Engineer: The site on this D-ribose pyranase from Lachnospiraceae mixes aromatic rings with charged and polar side chains. How does a nanobody cover the greasy surface while leaving the polar groups with partners?

The target reads: MKKTGIIHGELAKQIAQIGHQDLFLVCNAGLAIPSTIPVIDLAITAGTPDVKTVLKAMLKEMVVEYYFIPEEFKEGNKDYYASIKALMPEAKEEVNPFIGFKSFTRNVKFAVRTGDMSPYANYILRAGNIL

The starting nanobody reads: QVQLVESGGGLVQAGGSLRLSCAASRRSGAIFHMAWFRQAPGKEREFVAKIDLLSLKTTYGDSVKGRFTISRDNAEYLVYLQMDSLKPEDTAVYYCAASLQIKVRPSNLGDFYWGQGTQVTVSS

Modelled complex:
């Protein structure tokens, strides 16, 4: 069994397989995910795990060069937004209205559903290059 | 690599309408912008319209503003150019373009992948 890092088998697999510039989604409990997208559903109960907890674990094992968020999240939950931004200070940020953000989720390679109940707490992330 | 296929060009009388379609496909990455350009004989390629597929903002060249509308299909990389109140000056080869860059300027032609073009001819 692994000593550290992501021990969820399917999530560890997706992290290992994702390529430079591929997109993935880490989303709150309520976001409708297009049916063509593989979903790793980690939600246990309301609030658990939250988006920050999942991102913190994933960022220990992968590089993110961009993240994309709804403007409604950044403006409506400034403290939570700031705490997540601190996890990836070198990643570039794109902020867009939720309607365009939601439409763009069809382009991700996989999605991770959390139990996070925060409105608009949804992240599209672009894998960076370690080379 | 991005592949782009335009359709819908043809001959139309001045004052008429035409709708162009462009389907894009890609092997990897996401397309962030799709655009239309046009080129009349002996002239440089001119920006017509662009849509940012993430923000859904649209931008138009001055010569077509108010007459042309760019739109997208919700389900895929399919965009349309609705051309109304057509003039003989609109006669050109219309090119669909796509960019994998998150930020792009229409003046930077090197940031785009290009279709083969479709001829639009507006008779007087």
């Amino acid at each position: 069994m692994k000593k550290t890092g992501i021990i969820h088998g399917e999530l560890a697999k997706q992290i290992a397989q994702i390529g430079h510039q591929d997109l993935f989604l880490v989303c709150n409990a309520g976001l409708a995910i297009p049916s063509t997208i593989p979903v790793i559903d980690l939600a246990i109960t309301a609030g658990t795990p939250d988006v920050k907890t999942v991102l913190k674990a994933m960022l220990k094992e992968m590089v993110v060069e961009y993240y994309f968020i709804p403007e409604e999240f950044k403006e409506g939950n400034k403290d939570y937004y700031a705490s997540i931004k601190a996890l990836m200070p070198e990643a570039k940020e794109e902020v867009n209205p939720f309607i365009g953000f939601k439409s763009f989720t069809r382009n991700v390679k996989f999605a991770v559903r959390t139990g996070d109940m925060s409105p608009y707490a949804n992240y599209i992330l672009r894998a960076g290059n370690i080379l | 690599q991005v592949q782009l296929v335009e359709s819908g060009g043809g001959l139309v009388q001045a004052g008429g309408s035409l709708r162009l379609s462009c389907a894009a496909s890609r092997r990897s990455g996401a397309i962030f912008h799709m655009a239309w350009f046009r080129q009349a004989p002996g002239k440089e390629r001119e920006f017509v319209a662009k849509i940012d597929l993430l923000s859904l903002k649209t931008t138009y060249g001055d010569s077509v503003k108010g007459r042309f509308t760019i739109s997208r299909d919700n389900a895929e990389y399919l965009v349309y150019l609705q051309m109304d109140s057509l003039k003989p000056e609109d006669t050109a080869v219309y090119y669909c373009a796509a960019s994998l860059q998150i930020k792009v300027r229409p003046s930077n032609l090197g940031d785009f992948y290009w279709g083969q073009g479709t001829q639009v001819t507006v008779s007087s």

Analyst: Every structure and change in binding here is a computed prediction, with no measurement behind it. Numbering runs sequentially along each chain, without an antibody scheme.

The site spans a helix, carrying target G100, S103, F104, R106 and N107, and strands carrying Y66, F68 and E94. The binder lays A30 and F32 from CDR1, L54 and L56 from CDR2, and I102 from CDR3 against this surface. Its K103 pairs with target E94, while its framework makes hydrogen bonds to the helix.

Engineer: Take the best design so far as the parent for each variant. What does L54I do in CDR2?

Analyst: The modelled interface improves, and this variant becomes the parent. Leucine and isoleucine both lie against target F68, N96 and F104, so the contacts alone don't explain the gain. Isoleucine branches closer to the backbone, which may fit the same volume more neatly between the rings.

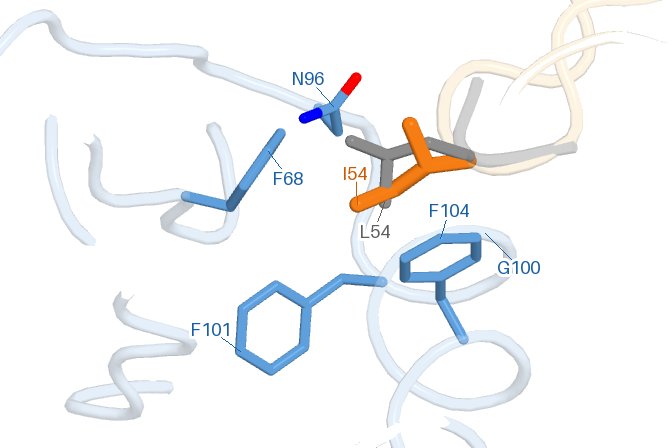
L54I beside target F68, N96, G100, F101 and F104, with the old side chain gray, the new one orange and the target blue. Here and below, any dashes link polar atoms that lie close in one sampled model; the discussion ignores those that don't recur across predictions.

Engineer: And the same swap next door, L53I?

Analyst: Here the modelled interface deteriorates sharply, so L53 stays. The leucine rests on target F104, whereas the isoleucine variant has no reliable pose from which to read contacts. Earlier branching may crowd the loop or pull the side chain off the ring. Even adjacent positions can prefer different isomers.

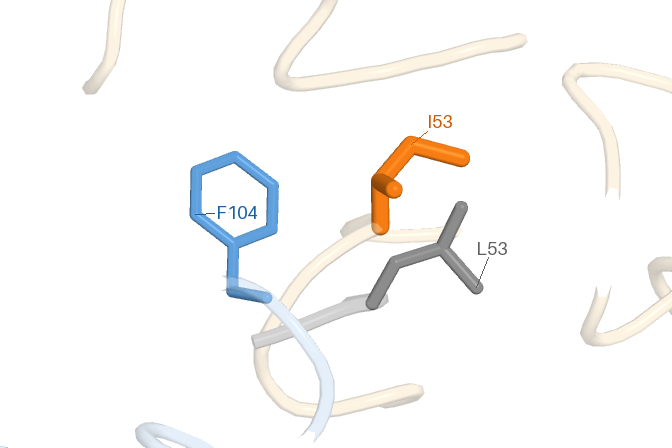
L53I near target F104.

Engineer: What about A30L in CDR1?

Analyst: It causes a large deterioration in the modelled interface. The parent's alanine tucks its methyl against target F104 and N107, and with leucine the complex can't be placed confidently. There is probably too little room beside the helix for the extra carbons.

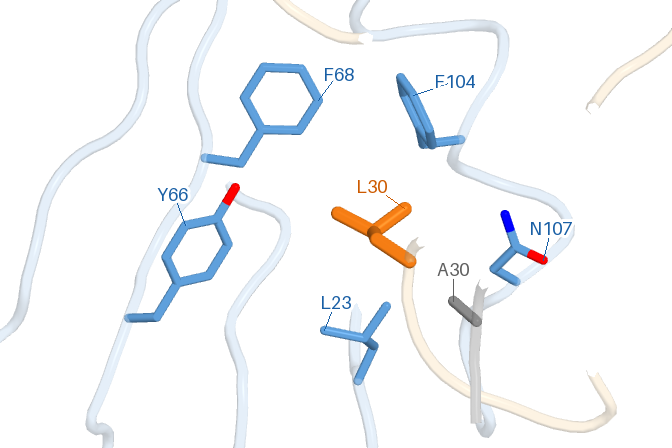
A30L among target L23, Y66, F68, F104 and N107.

Engineer: How does F32D fare?

Analyst: The modelled interface deteriorates severely. Binder F32 meets the rings of target F68 and F104, while aspartate yields no dependable arrangement. The likely cost is twofold: aromatic packing disappears, and a charge that favors water faces a nonpolar patch.

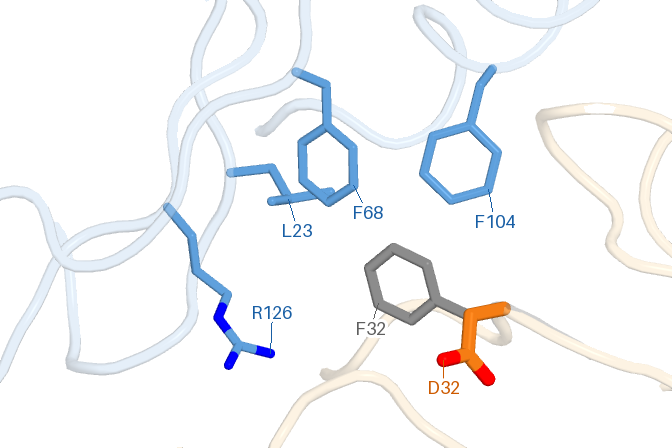
F32D, with the variant laid onto the parent's pose, near target L23, F68, F104 and R126.

Engineer: And F32P, which carries no charge?

Analyst: Again the modelled interface deteriorates greatly, and the parent keeps F32. No convincing pose emerges. Proline is probably too short to replace the ring against target F68 and F104, and it also constrains the backbone. Loss of the large side chain is what both swaps share.

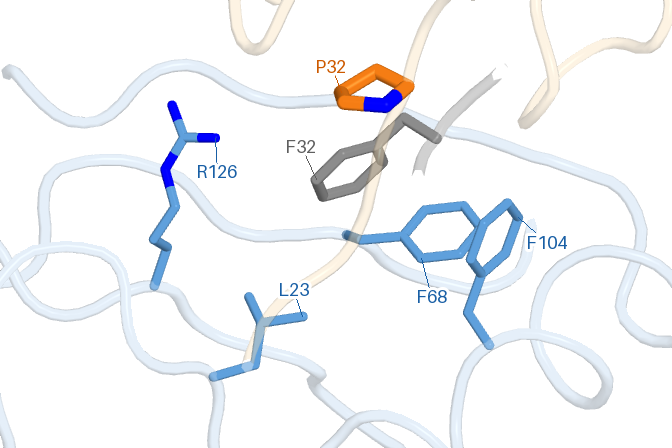
F32P near target L23, F68, F104 and R126.

Engineer: What happens with L56F and I102L together?

Analyst: With that pair the modelled interface deteriorates heavily, and neither is kept. Binder L56 lies over target G100, where the lack of a side chain exposes the helix backbone. Binder I102 sits against target Y66, F68, E94 and R126. The variant's placement is uncertain, and either a bulky ring at 56 or shifted branching at 102 could be responsible.

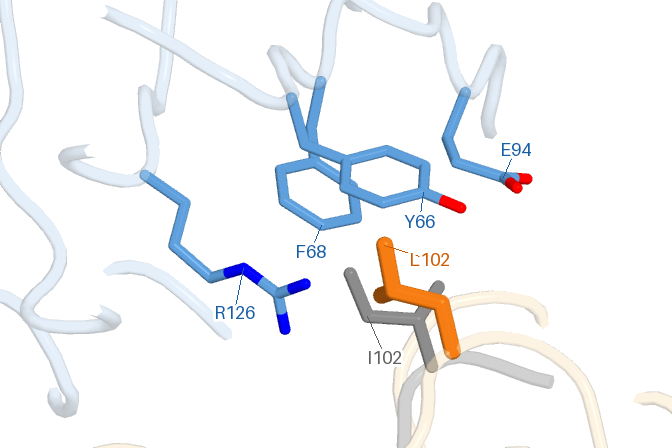
I102L beside target Y66, F68, E94 and R126.

Engineer: What does L56Q do by itself?

Analyst: A steep deterioration of the modelled interface follows. Glutamine is near leucine in size, yet no trustworthy pose remains. I infer that the spot over target G100 suits a nonpolar cover, since an amide would give up water there, perhaps without finding a partner.

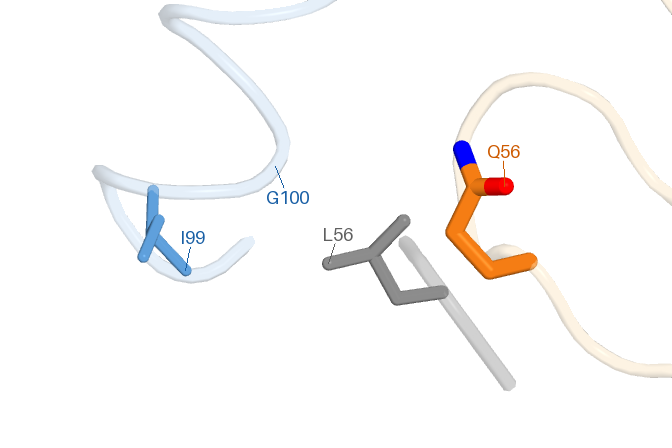
L56Q near target I99 and G100.

Engineer: Over in CDR3, what about K103Y?

Analyst: The modelled interface deteriorates by a wide margin, so the lysine stays. It forms a salt bridge with target E94, and the tyrosine variant lacks a credible docking. Tyrosine can donate a hydrogen bond, but it has neither the positive charge nor the flexibility that this pairing seems to need.

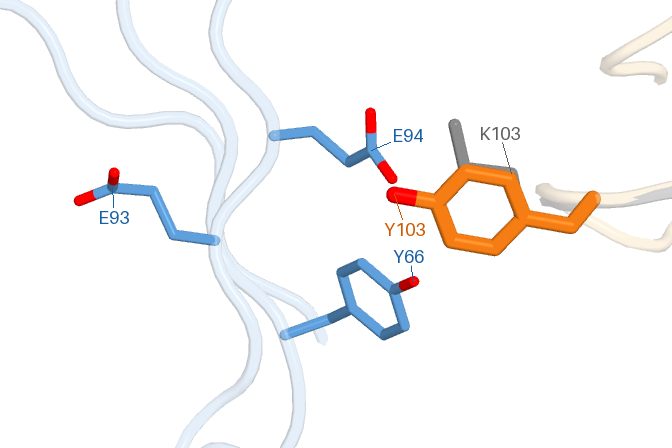
K103Y, with the variant laid onto the parent's pose, near target Y66, E93 and E94.

Engineer: Back at position 54, what does I54V give?

Analyst: It gives a modelled interface that deteriorates drastically. Valine keeps isoleucine's branching but is a carbon shorter, and the model no longer settles on a pose. Since leucine and isoleucine both reach target F68, N96 and F104, valine may simply leave a gap.

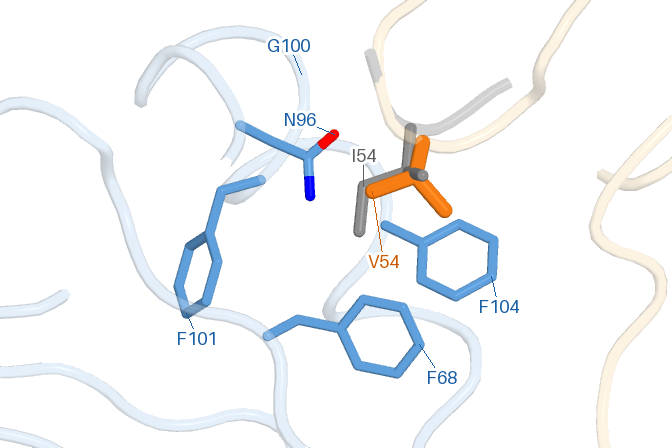
I54V among target F68, N96, G100, F101 and F104.

Engineer: How about G29K in CDR1?

Analyst: This swap improves the modelled interface and is carried forward. Glycine has no lasting contact with the target, whereas lysine reaches out to hydrogen bond with the backbone of target H20. Elsewhere, a backbone hydrogen bond between binder A75 and target R106 disappears. The new link at the edge of the site may outweigh that loss, and replacing glycine could also steady the loop.

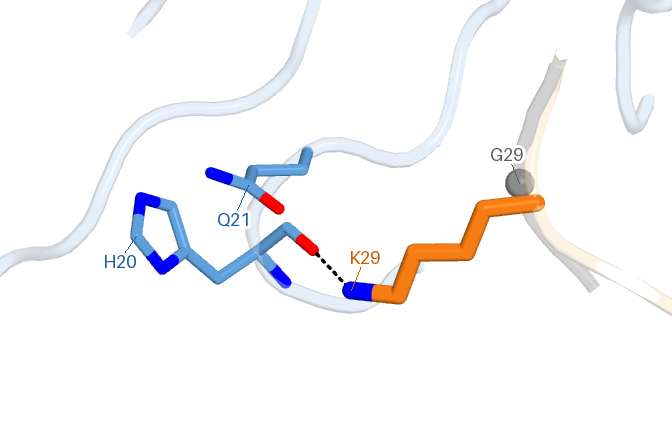
G29K near target H20 and Q21.

Engineer: What comes of combining R26T and I102V?

Analyst: Together they improve the modelled interface, and both enter the parent. Neither arginine nor threonine at binder position 26 touches the target consistently. Valine at 102 retains target Y66, F68 and E94 but no longer reaches R126. A smaller side chain might seat CDR3 more comfortably, or threonine might influence CDR1 indirectly, so neither swap can take the credit alone.

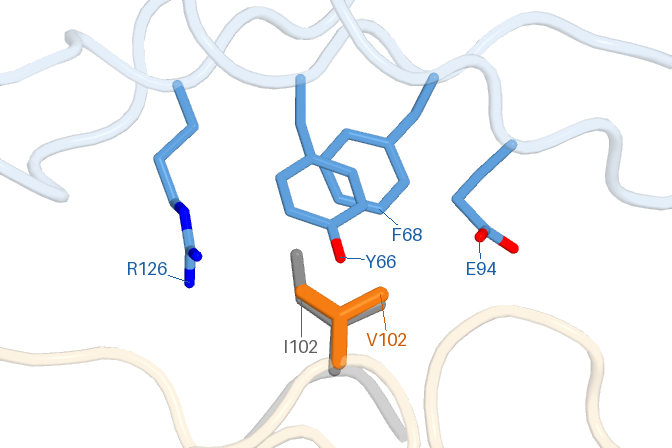
I102V beside target Y66, F68, E94 and R126.

Engineer: And L53M with V102I?

Analyst: The modelled interface deteriorates, so the parent stands. Methionine still lies on target F104, as leucine does, and isoleucine regains target R126. Meanwhile, the backbone hydrogen bond from binder S28 to target K109 is lost, which could reflect a small shift in seating. The paired swaps can't be separated, but an added contact evidently doesn't guarantee a better prediction.

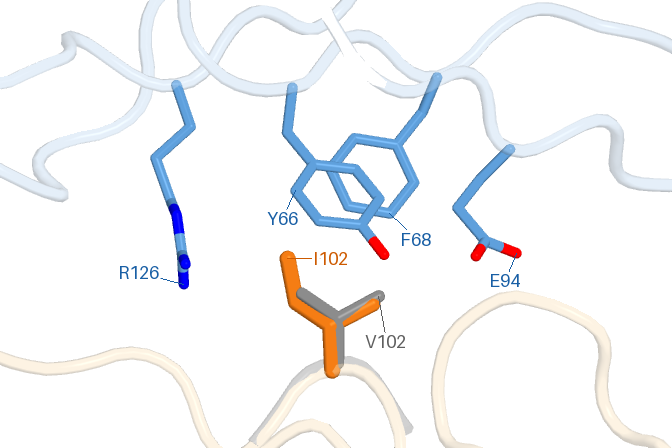
V102I beside target Y66, F68, E94 and R126.

Engineer: What does the charge reversal K103E do?

Analyst: It makes the modelled interface deteriorate sharply, with no reliable pose left. Glutamate would face target E94 with a like charge, probably turning lysine's attraction into repulsion. Taken with the tyrosine result, this points to a need for positive charge.

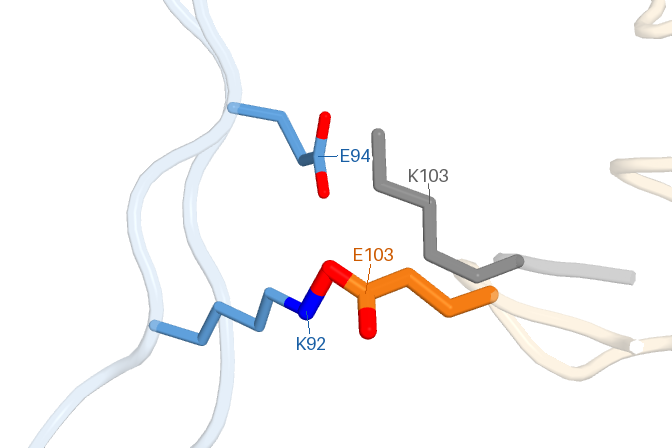
K103E near target K92 and E94.

Engineer: How does I54V behave in the present parent, with K29, T26 and V102 in place?

Analyst: Once more the modelled interface deteriorates severely. Isoleucine still contacts target F68, N96 and F104, and valine again leaves the docking unresolved. The apparent need for that extra carbon holds in both backgrounds, so I54 stays.

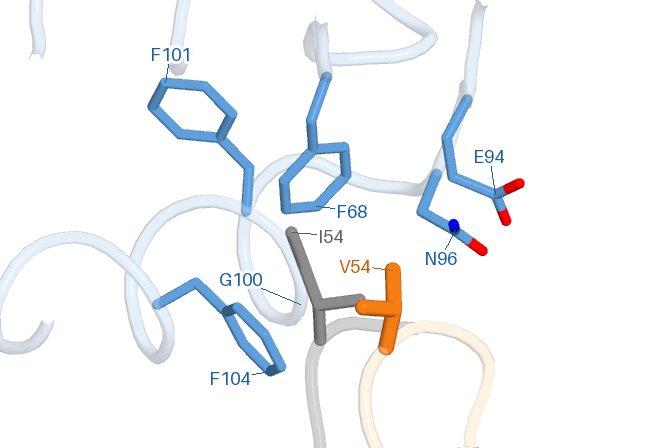
I54V among target F68, E94, N96, G100, F101 and F104.

Engineer: What about F32V with K103H?

Analyst: The deterioration of the modelled interface is large, and both swaps are dropped. In this parent, binder F32 touches target L23 as well as F68 and F104, and K103 still pairs with E94. The variant has no dependable pose. Valine offers less surface than a ring, and histidine is shorter than lysine and mostly uncharged at neutral pH, so either or both could be at fault.

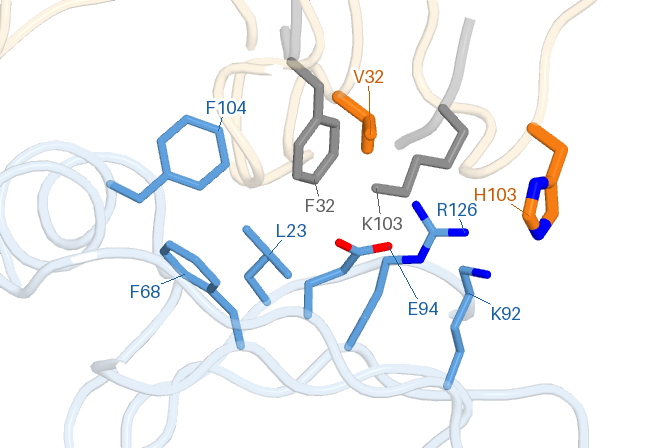
F32V and K103H near target L23, F68, K92, E94, F104 and R126.

Engineer: And T58L in CDR2?

Analyst: The modelled interface is essentially unchanged, and the parent keeps threonine. Neither side chain makes a persistent target contact, so the added hydrophobic surface presumably has nothing to cover.

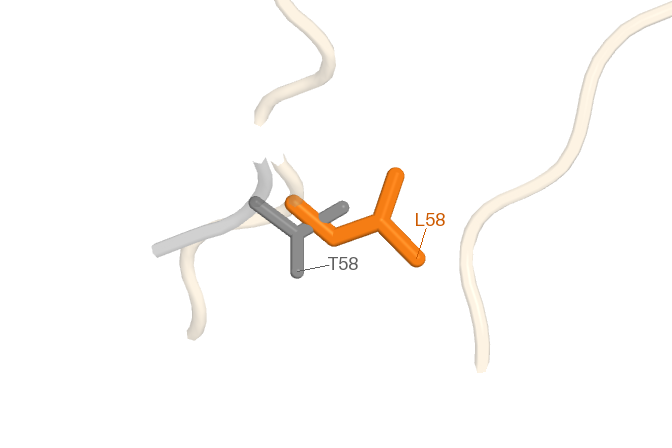
T58L, with no target residue close enough to be drawn.

Engineer: Which design comes out best overall?

Analyst: The one carrying R26T, G29K, L54I and I102V. Its modelled interface improves greatly over the start, though the predicted pose is only moderately confident.

Its sequence is: QVQLVESGGGLVQAGGSLRLSCAASTRSKAIFHMAWFRQAPGKEREFVAKIDLISLKTTYGDSVKGRFTISRDNAEYLVYLQMDSLKPEDTAVYYCAASLQVKVRPSNLGDFYWGQGTQVTVSS

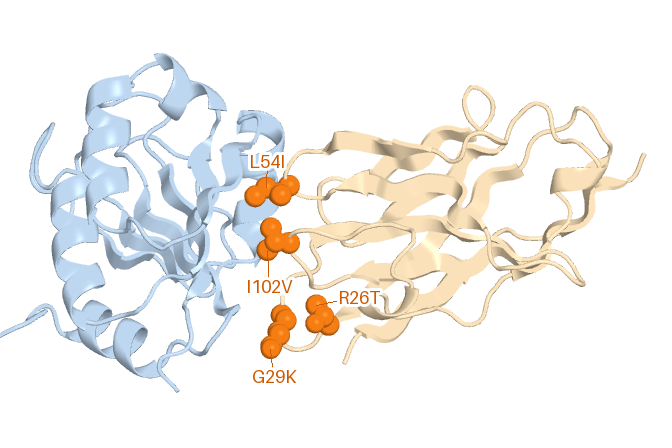
The whole final complex, with the target pale blue, the binder pale orange and side chains that differ from the start as orange spheres.

Engineer: So what does this target want from a binder?

Analyst: The predictions favor a closely fitted nonpolar core around target F68 and F104. On the binder, that means a ring at 32, a small residue at 30, leucine at 53 and isoleucine at 54. Leucine at 56 covers target G100, and a compact branched residue at 102 sits by Y66.

Around that core, they favor binder K103 against target E94, and K29 reaching toward H20 and Q21, with Q21 its partner in the final model. Binder S28 bonds to target K109, and framework R72, N74 and Y77 bond to S103, R106 and N107. Those positions go unvaried here, so the cost of binder R72 lying near the like charge of target R106 is unknown.

The predictions argue against extra bulk at 30, shorter side chains at 32 or 54, early branching at 53, a polar amide at 56, and giving up the positive charge that faces target E94.